# Substitutions in a nanobody against receptor-type tyrosine-protein phosphatase beta

The target was a fibronectin type-III domain of human receptor-type tyrosine-protein phosphatase beta.

Target sequence: PLAVLQLRVKHANETSLSIMWQTPVAEWEKYIISLADRDLLLIHKSLSKDAKEFTFTDLVPGRKYMATVTSISGDLKNSSSVKGRT

Starting nanobody, numbered sequentially along the chain: QVQLQESGGGLVQAGGSLRLSCAASGGTFGFEAMAWFRQAPGKAREFAAGINLDGSYIDYEDSVKGRFTISRDNAKNTMYLQMNSLKPEDTAVYYCAASDEYSRYRLRREKYYDYWGKGTQVTVSS

All structures and binding effects reported here came from computation, not experiment.

Round 1. F29→N/E101→I made predicted binding much stronger than in the starting design. In CDR3, E101 had formed a salt bridge with target K45, whereas I101 lay against both K45 and target I43, suggesting that nonpolar contact suited this spot. Nanobody E32 also gained contact with K45, while nanobody Y105 lost target L59. Position 29, in CDR1, made no lasting contact as either residue. Both substitutions were kept.

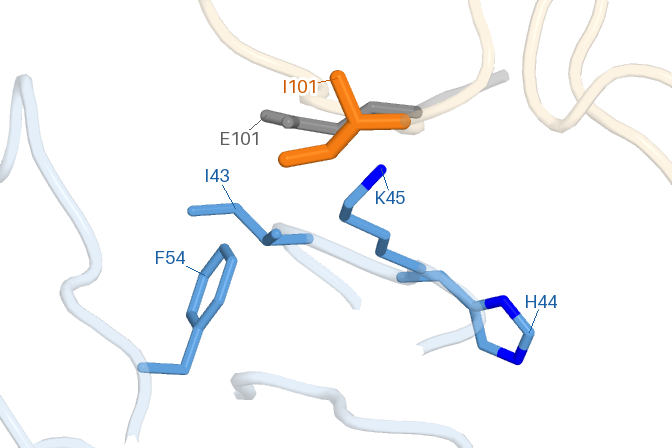
E101→I beside target I43, H44, K45 and F54, with the old side chain gray, the new one orange and target residues blue. Only one of the repeated predictions is pictured each time, with dashes for its possible hydrogen bonds; the text follows the consensus of the predictions, so the two can differ.

Round 2. E32→Q/Y105→A greatly weakened the modelled interaction relative to the best design so far, and no reliable binding pose emerged. E32, in CDR1, had hydrogen-bonded to target H44 and touched K45, while Y105, in CDR3, had covered target L42 and V60. Losing either the negative charge or the aromatic ring could have been responsible. The pair was dropped.

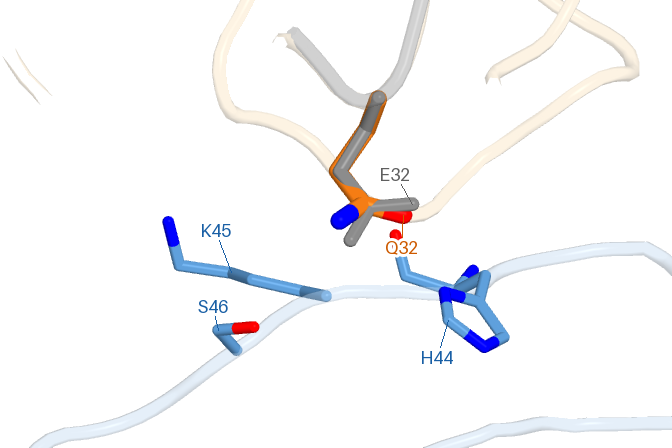
E32→Q near target H44, K45 and S46, overlaid on the earlier design's pose.

Round 3. With R106→G/R109→K, predicted binding was sharply reduced and the nanobody could not be placed with confidence. Both CDR3 arginines had formed salt bridges with D58, in a target loop. Lysine retained the charge, but glycine left no side chain to meet D58 and may have loosened CDR3. Neither substitution was kept.

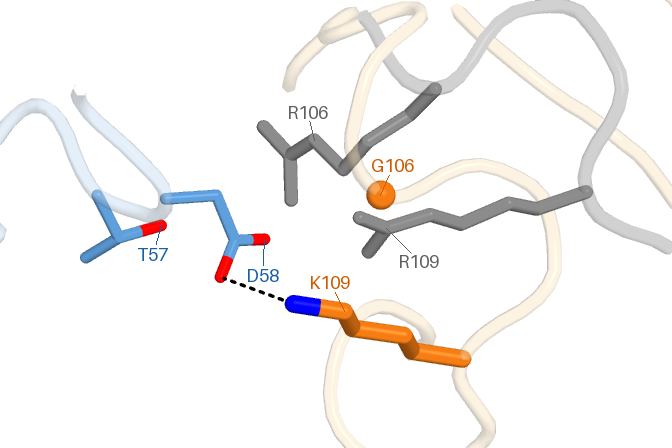
R106→G/R109→K near target T57 and D58.

Round 4. Y105→I/R109→H was predicted to destabilize the complex severely and was discarded. With the pose uncertain, only the old contacts offered clues. Isoleucine, though hydrophobic, may not have replaced the flat ring of Y105 on target L42 and V60. The shorter, mostly neutral histidine was unlikely to reproduce the R109 salt bridge to target D58.

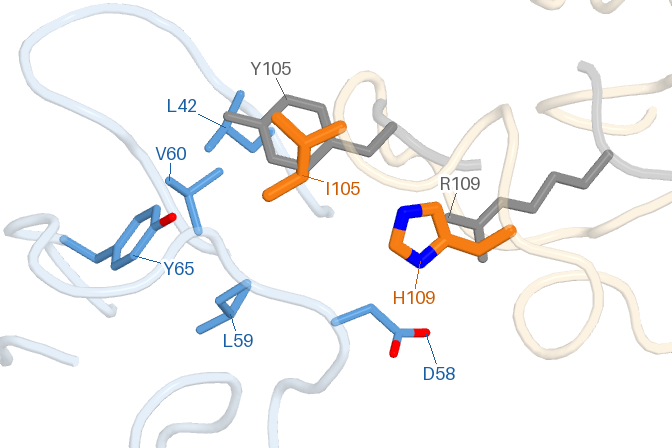
Y105→I/R109→H near target L42, D58, L59, V60 and Y65.

Round 5. Predicted binding improved with L53→Y/Y102→W. In CDR2, L53 had made no persistent contact, but Y53 reached target H44. In CDR3, W102 preserved the tyrosine's contacts along the target strand from L41 to H44, including the backbone-to-backbone hydrogen bond with H44. Nanobody E32 gained hydrogen bonds to target S46, and nanobody D100 gained a backbone hydrogen bond to target K45. The larger rings may have seated the nanobody more closely, although their effects were not separated. This became the best design so far.

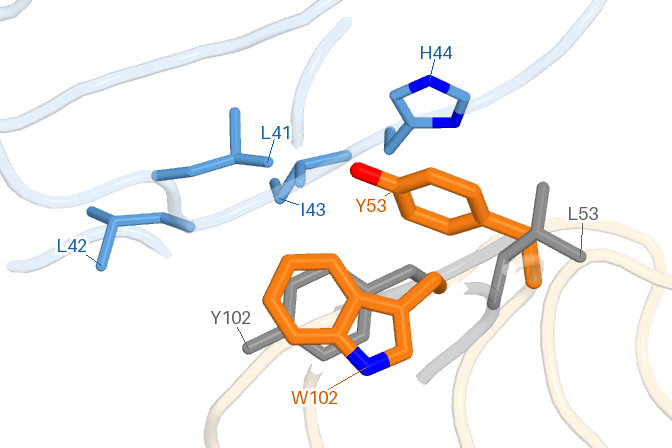
L53→Y/Y102→W beside target L41, L42, I43 and H44.

Round 6. R104→T/Y105→S made the modelled interaction far weaker, with no dependable pose, and was rejected. In CDR3, R104 had rested on target L40 and L42 and hydrogen-bonded to the backbones of L41 and L42. Y105 had also touched L42. Two short polar side chains probably covered these leucines poorly.

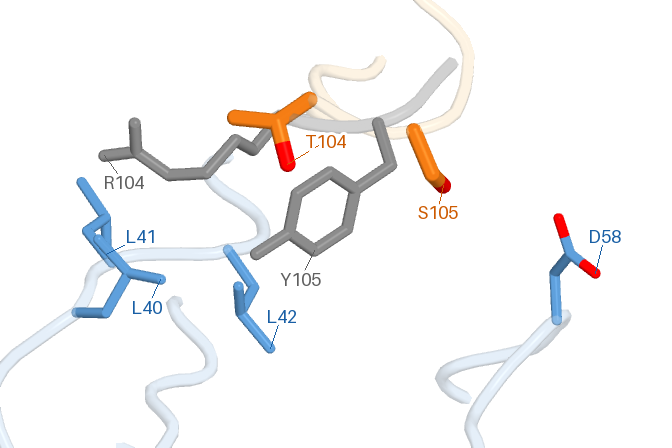
R104→T/Y105→S near target L40, L41, L42 and D58, overlaid on the earlier design's pose.

Round 7. R106→G/R109→H greatly reduced predicted binding and was not retained. No convincing pose was found. R109 no longer made a stable target contact in the best design so far, while R106 still lay against target D58 and formed a salt bridge with it. Suspicion therefore fell on the glycine, though an indirect role for R109 remained possible.

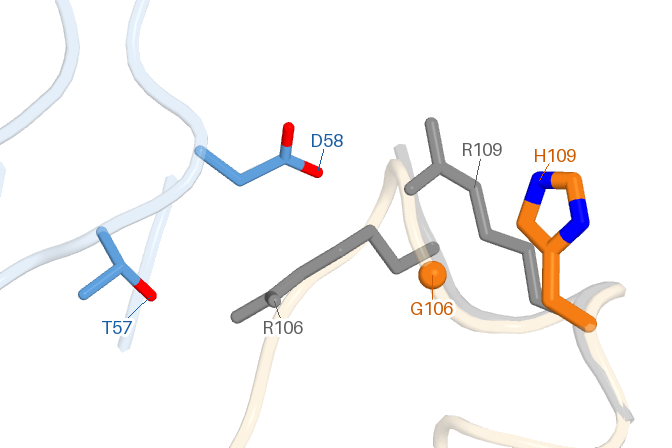
R106→G/R109→H near target T57 and D58, overlaid on the earlier design's pose.

Round 8. Predicted binding was much weaker with Y105→E/R109→I, which left the pose unresolved. Glutamate replaced the ring on target L42 with a negative charge, plausibly a poor match for a hydrophobic patch near target D58. R109 had no regular target contact to lose. The pair was set aside.

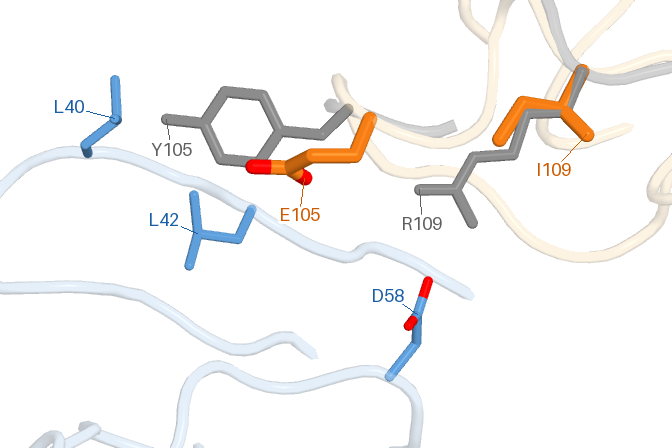
Y105→E/R109→I near target L40, L42 and D58, overlaid on the earlier design's pose.

Round 9. D100→M/I101→V, both in CDR3, was predicted to destabilize the complex markedly. M100 lost the backbone hydrogen bond to target K45 and only grazed K45 and S46. V101, one carbon shorter than isoleucine, still touched K45 but no longer reached target I43. Either loss could have mattered, and D100 and I101 stayed.

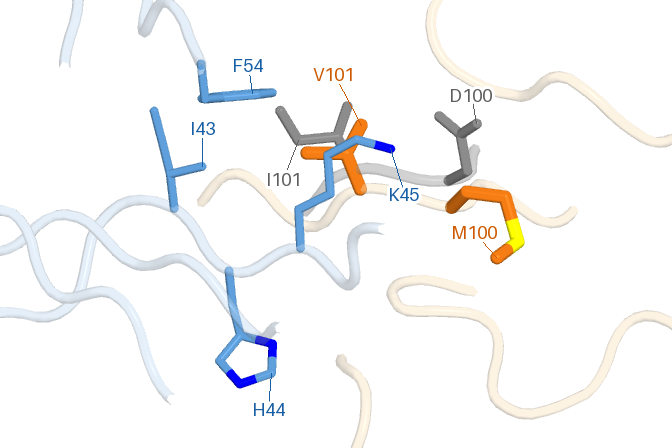
D100→M/I101→V beside target I43, H44, K45 and F54.

Round 10. The modelled interaction became far weaker with R104→D/R106→Y, and no trustworthy pose remained. Aspartate lacked the long side chain that R104 had laid across target L40 and L42. Tyrosine could not form the R106 salt bridge and may have been too bulky beside target D58. Both arginines were retained.

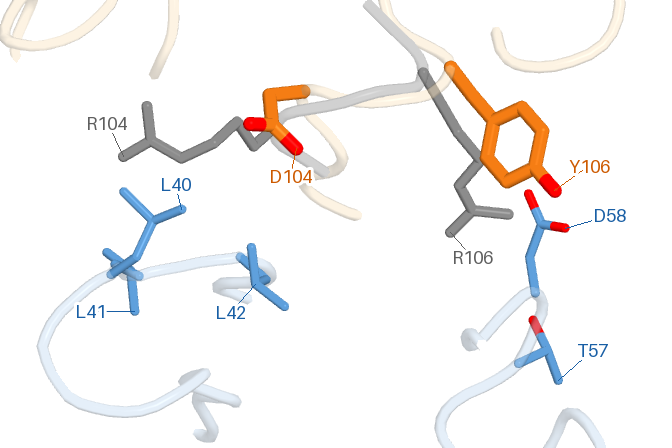
R104→D/R106→Y near target L40, L41, L42, T57 and D58, overlaid on the earlier design's pose.

Round 11. E32→L/Y53→H reduced predicted binding substantially, leaving the nanobody's position in doubt. Leucine could not supply the side-chain hydrogen bonds that E32 had made with target H44 and S46. Histidine offered a smaller ring than Y53 had presented to H44. The pair was not carried forward.

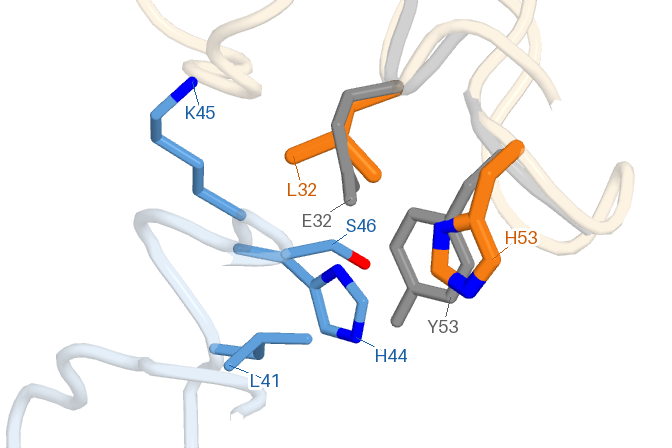
E32→L/Y53→H near target L41, H44, K45 and S46, overlaid on the earlier design's pose.

Round 12. S103→N/R106→H was predicted to stabilize the complex. In CDR3, S103 had only brushed target L42 and I43, whereas the larger N103 settled against I43. H106 kept contact with target D58 without a salt bridge, so that charge pair was evidently dispensable in this design. Nanobody W102 stopped packing against target H44 but kept its backbone bond. The added I43 contact may have outweighed these losses, and the variant became the best design so far.

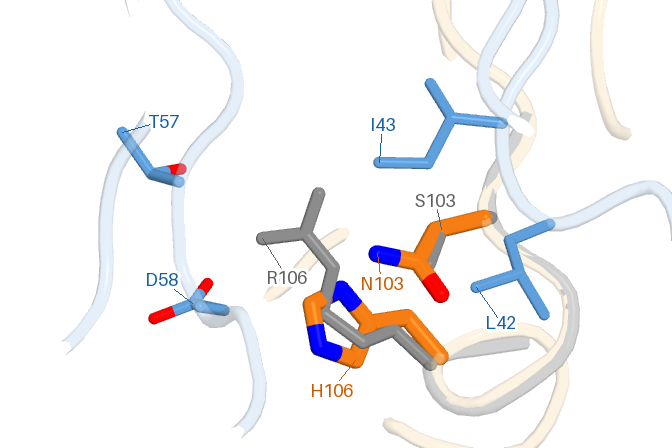
S103→N/R106→H beside target L42, I43, T57 and D58.

Round 13. N103→L/H106→Y made predicted binding much weaker and gave no credible pose. N103 had touched target I43, and H106 target D58. Leucine might have seemed a natural partner for I43, but its effect could not be separated from that of tyrosine at 106, which had also featured in round 10. Both substitutions were dropped.

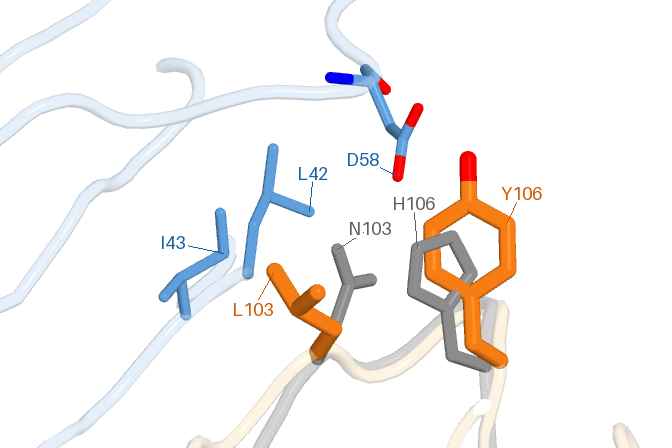
N103→L/H106→Y near target L42, I43 and D58, overlaid on the earlier design's pose.

Round 14. With D100→N/Y105→P, the modelled interaction weakened greatly, and the pair was rejected. The contacts explained little of this: N100 kept the backbone hydrogen bond to target K45, and P105 still touched target L42. Nanobody R104 did lose its hydrogen bond to the target L41 backbone, perhaps because the neighboring proline constrained the loop. Removing the negative charge near K45 may also have contributed.

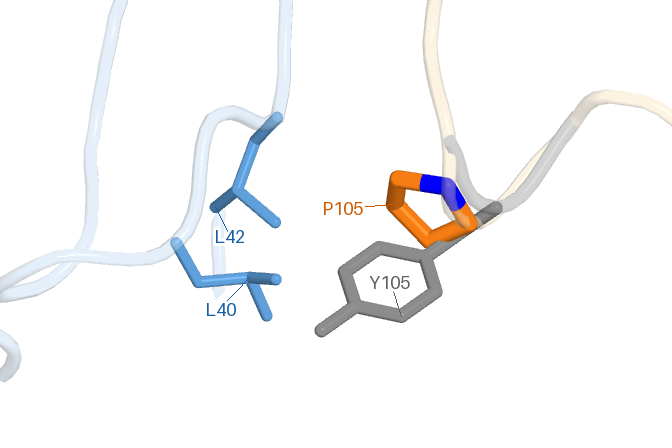
Y105→P beside target L40 and L42.

Round 15. W102→Y/N103→S restored two starting residues and strongly reduced predicted binding. Y102 kept the backbone bond to target H44 and touched L41 and H44, but not L42 as tryptophan had. S103 made only glancing contact with target L42 and I43, and nanobody R104 again lost its bond to the L41 backbone. The smaller residues appeared to fit the strand less snugly, so W102 and N103 stayed.

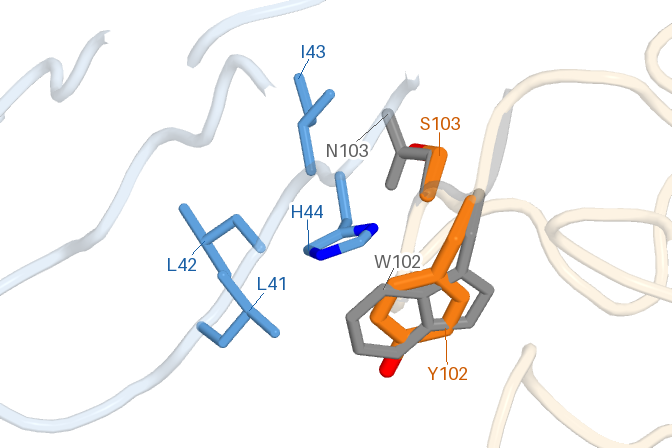
W102→Y/N103→S beside target L41, L42, I43 and H44.

Round 16. N29→L/W102→S was predicted to destabilize the complex greatly and was discarded, with no well-defined pose. N29 had made no consistent target contact, making the loss of W102 the likelier cause. Serine could in principle keep the backbone bond to target H44, but had no ring to cover target L41 and L42.

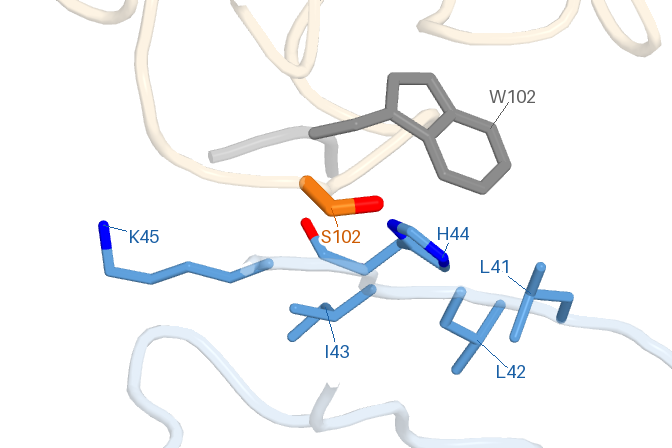
W102→S near target L41, L42, I43, H44 and K45, overlaid on the earlier design's pose.

The best design overall came from round 12 and carried F29→N/L53→Y/E101→I/Y102→W/S103→N/R106→H. Its interface was modelled with confidence, and its predicted binding was much stronger than at the start.

Final sequence: QVQLQESGGGLVQAGGSLRLSCAASGGTNGFEAMAWFRQAPGKAREFAAGINYDGSYIDYEDSVKGRFTISRDNAKNTMYLQMNSLKPEDTAVYYCAASDIWNRYHLRREKYYDYWGKGTQVTVSS

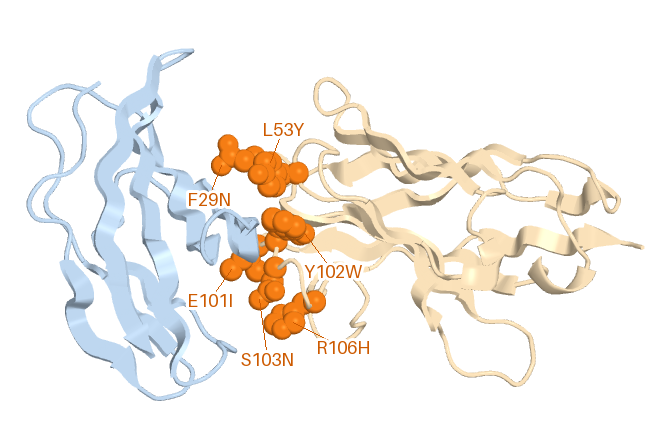
The whole final complex, with the target pale blue, the nanobody pale orange and side chains that differ from the start as orange spheres.

The predictions favored a binder that laid CDR3 along the target strand from L40 to S46, with backbone-to-backbone hydrogen bonds from nanobody positions 102 and 104 to target H44 and L42. The target's hydrophobic stretch, L40 to I43, was best covered by isoleucine at 101, tryptophan at 102, asparagine at 103, a long arginine at 104 and tyrosine at 105. At the polar end, the preferred design placed the acidic E32 and D100 by target H44, K45 and S46, with the Y53 ring against H44. Histidine at 106 sufficed for target D58.

Because substitutions came in pairs, these single-position preferences remained inferences. The predictions disfavored variants with smaller side chains at 102 to 105, uncharged residues at 32 or 100, or glycine or tyrosine at 106. Every variant that replaced R109 also fared poorly, even when that residue made no lasting contact. Close coverage of the strand appeared to matter more than retaining the starting salt bridges.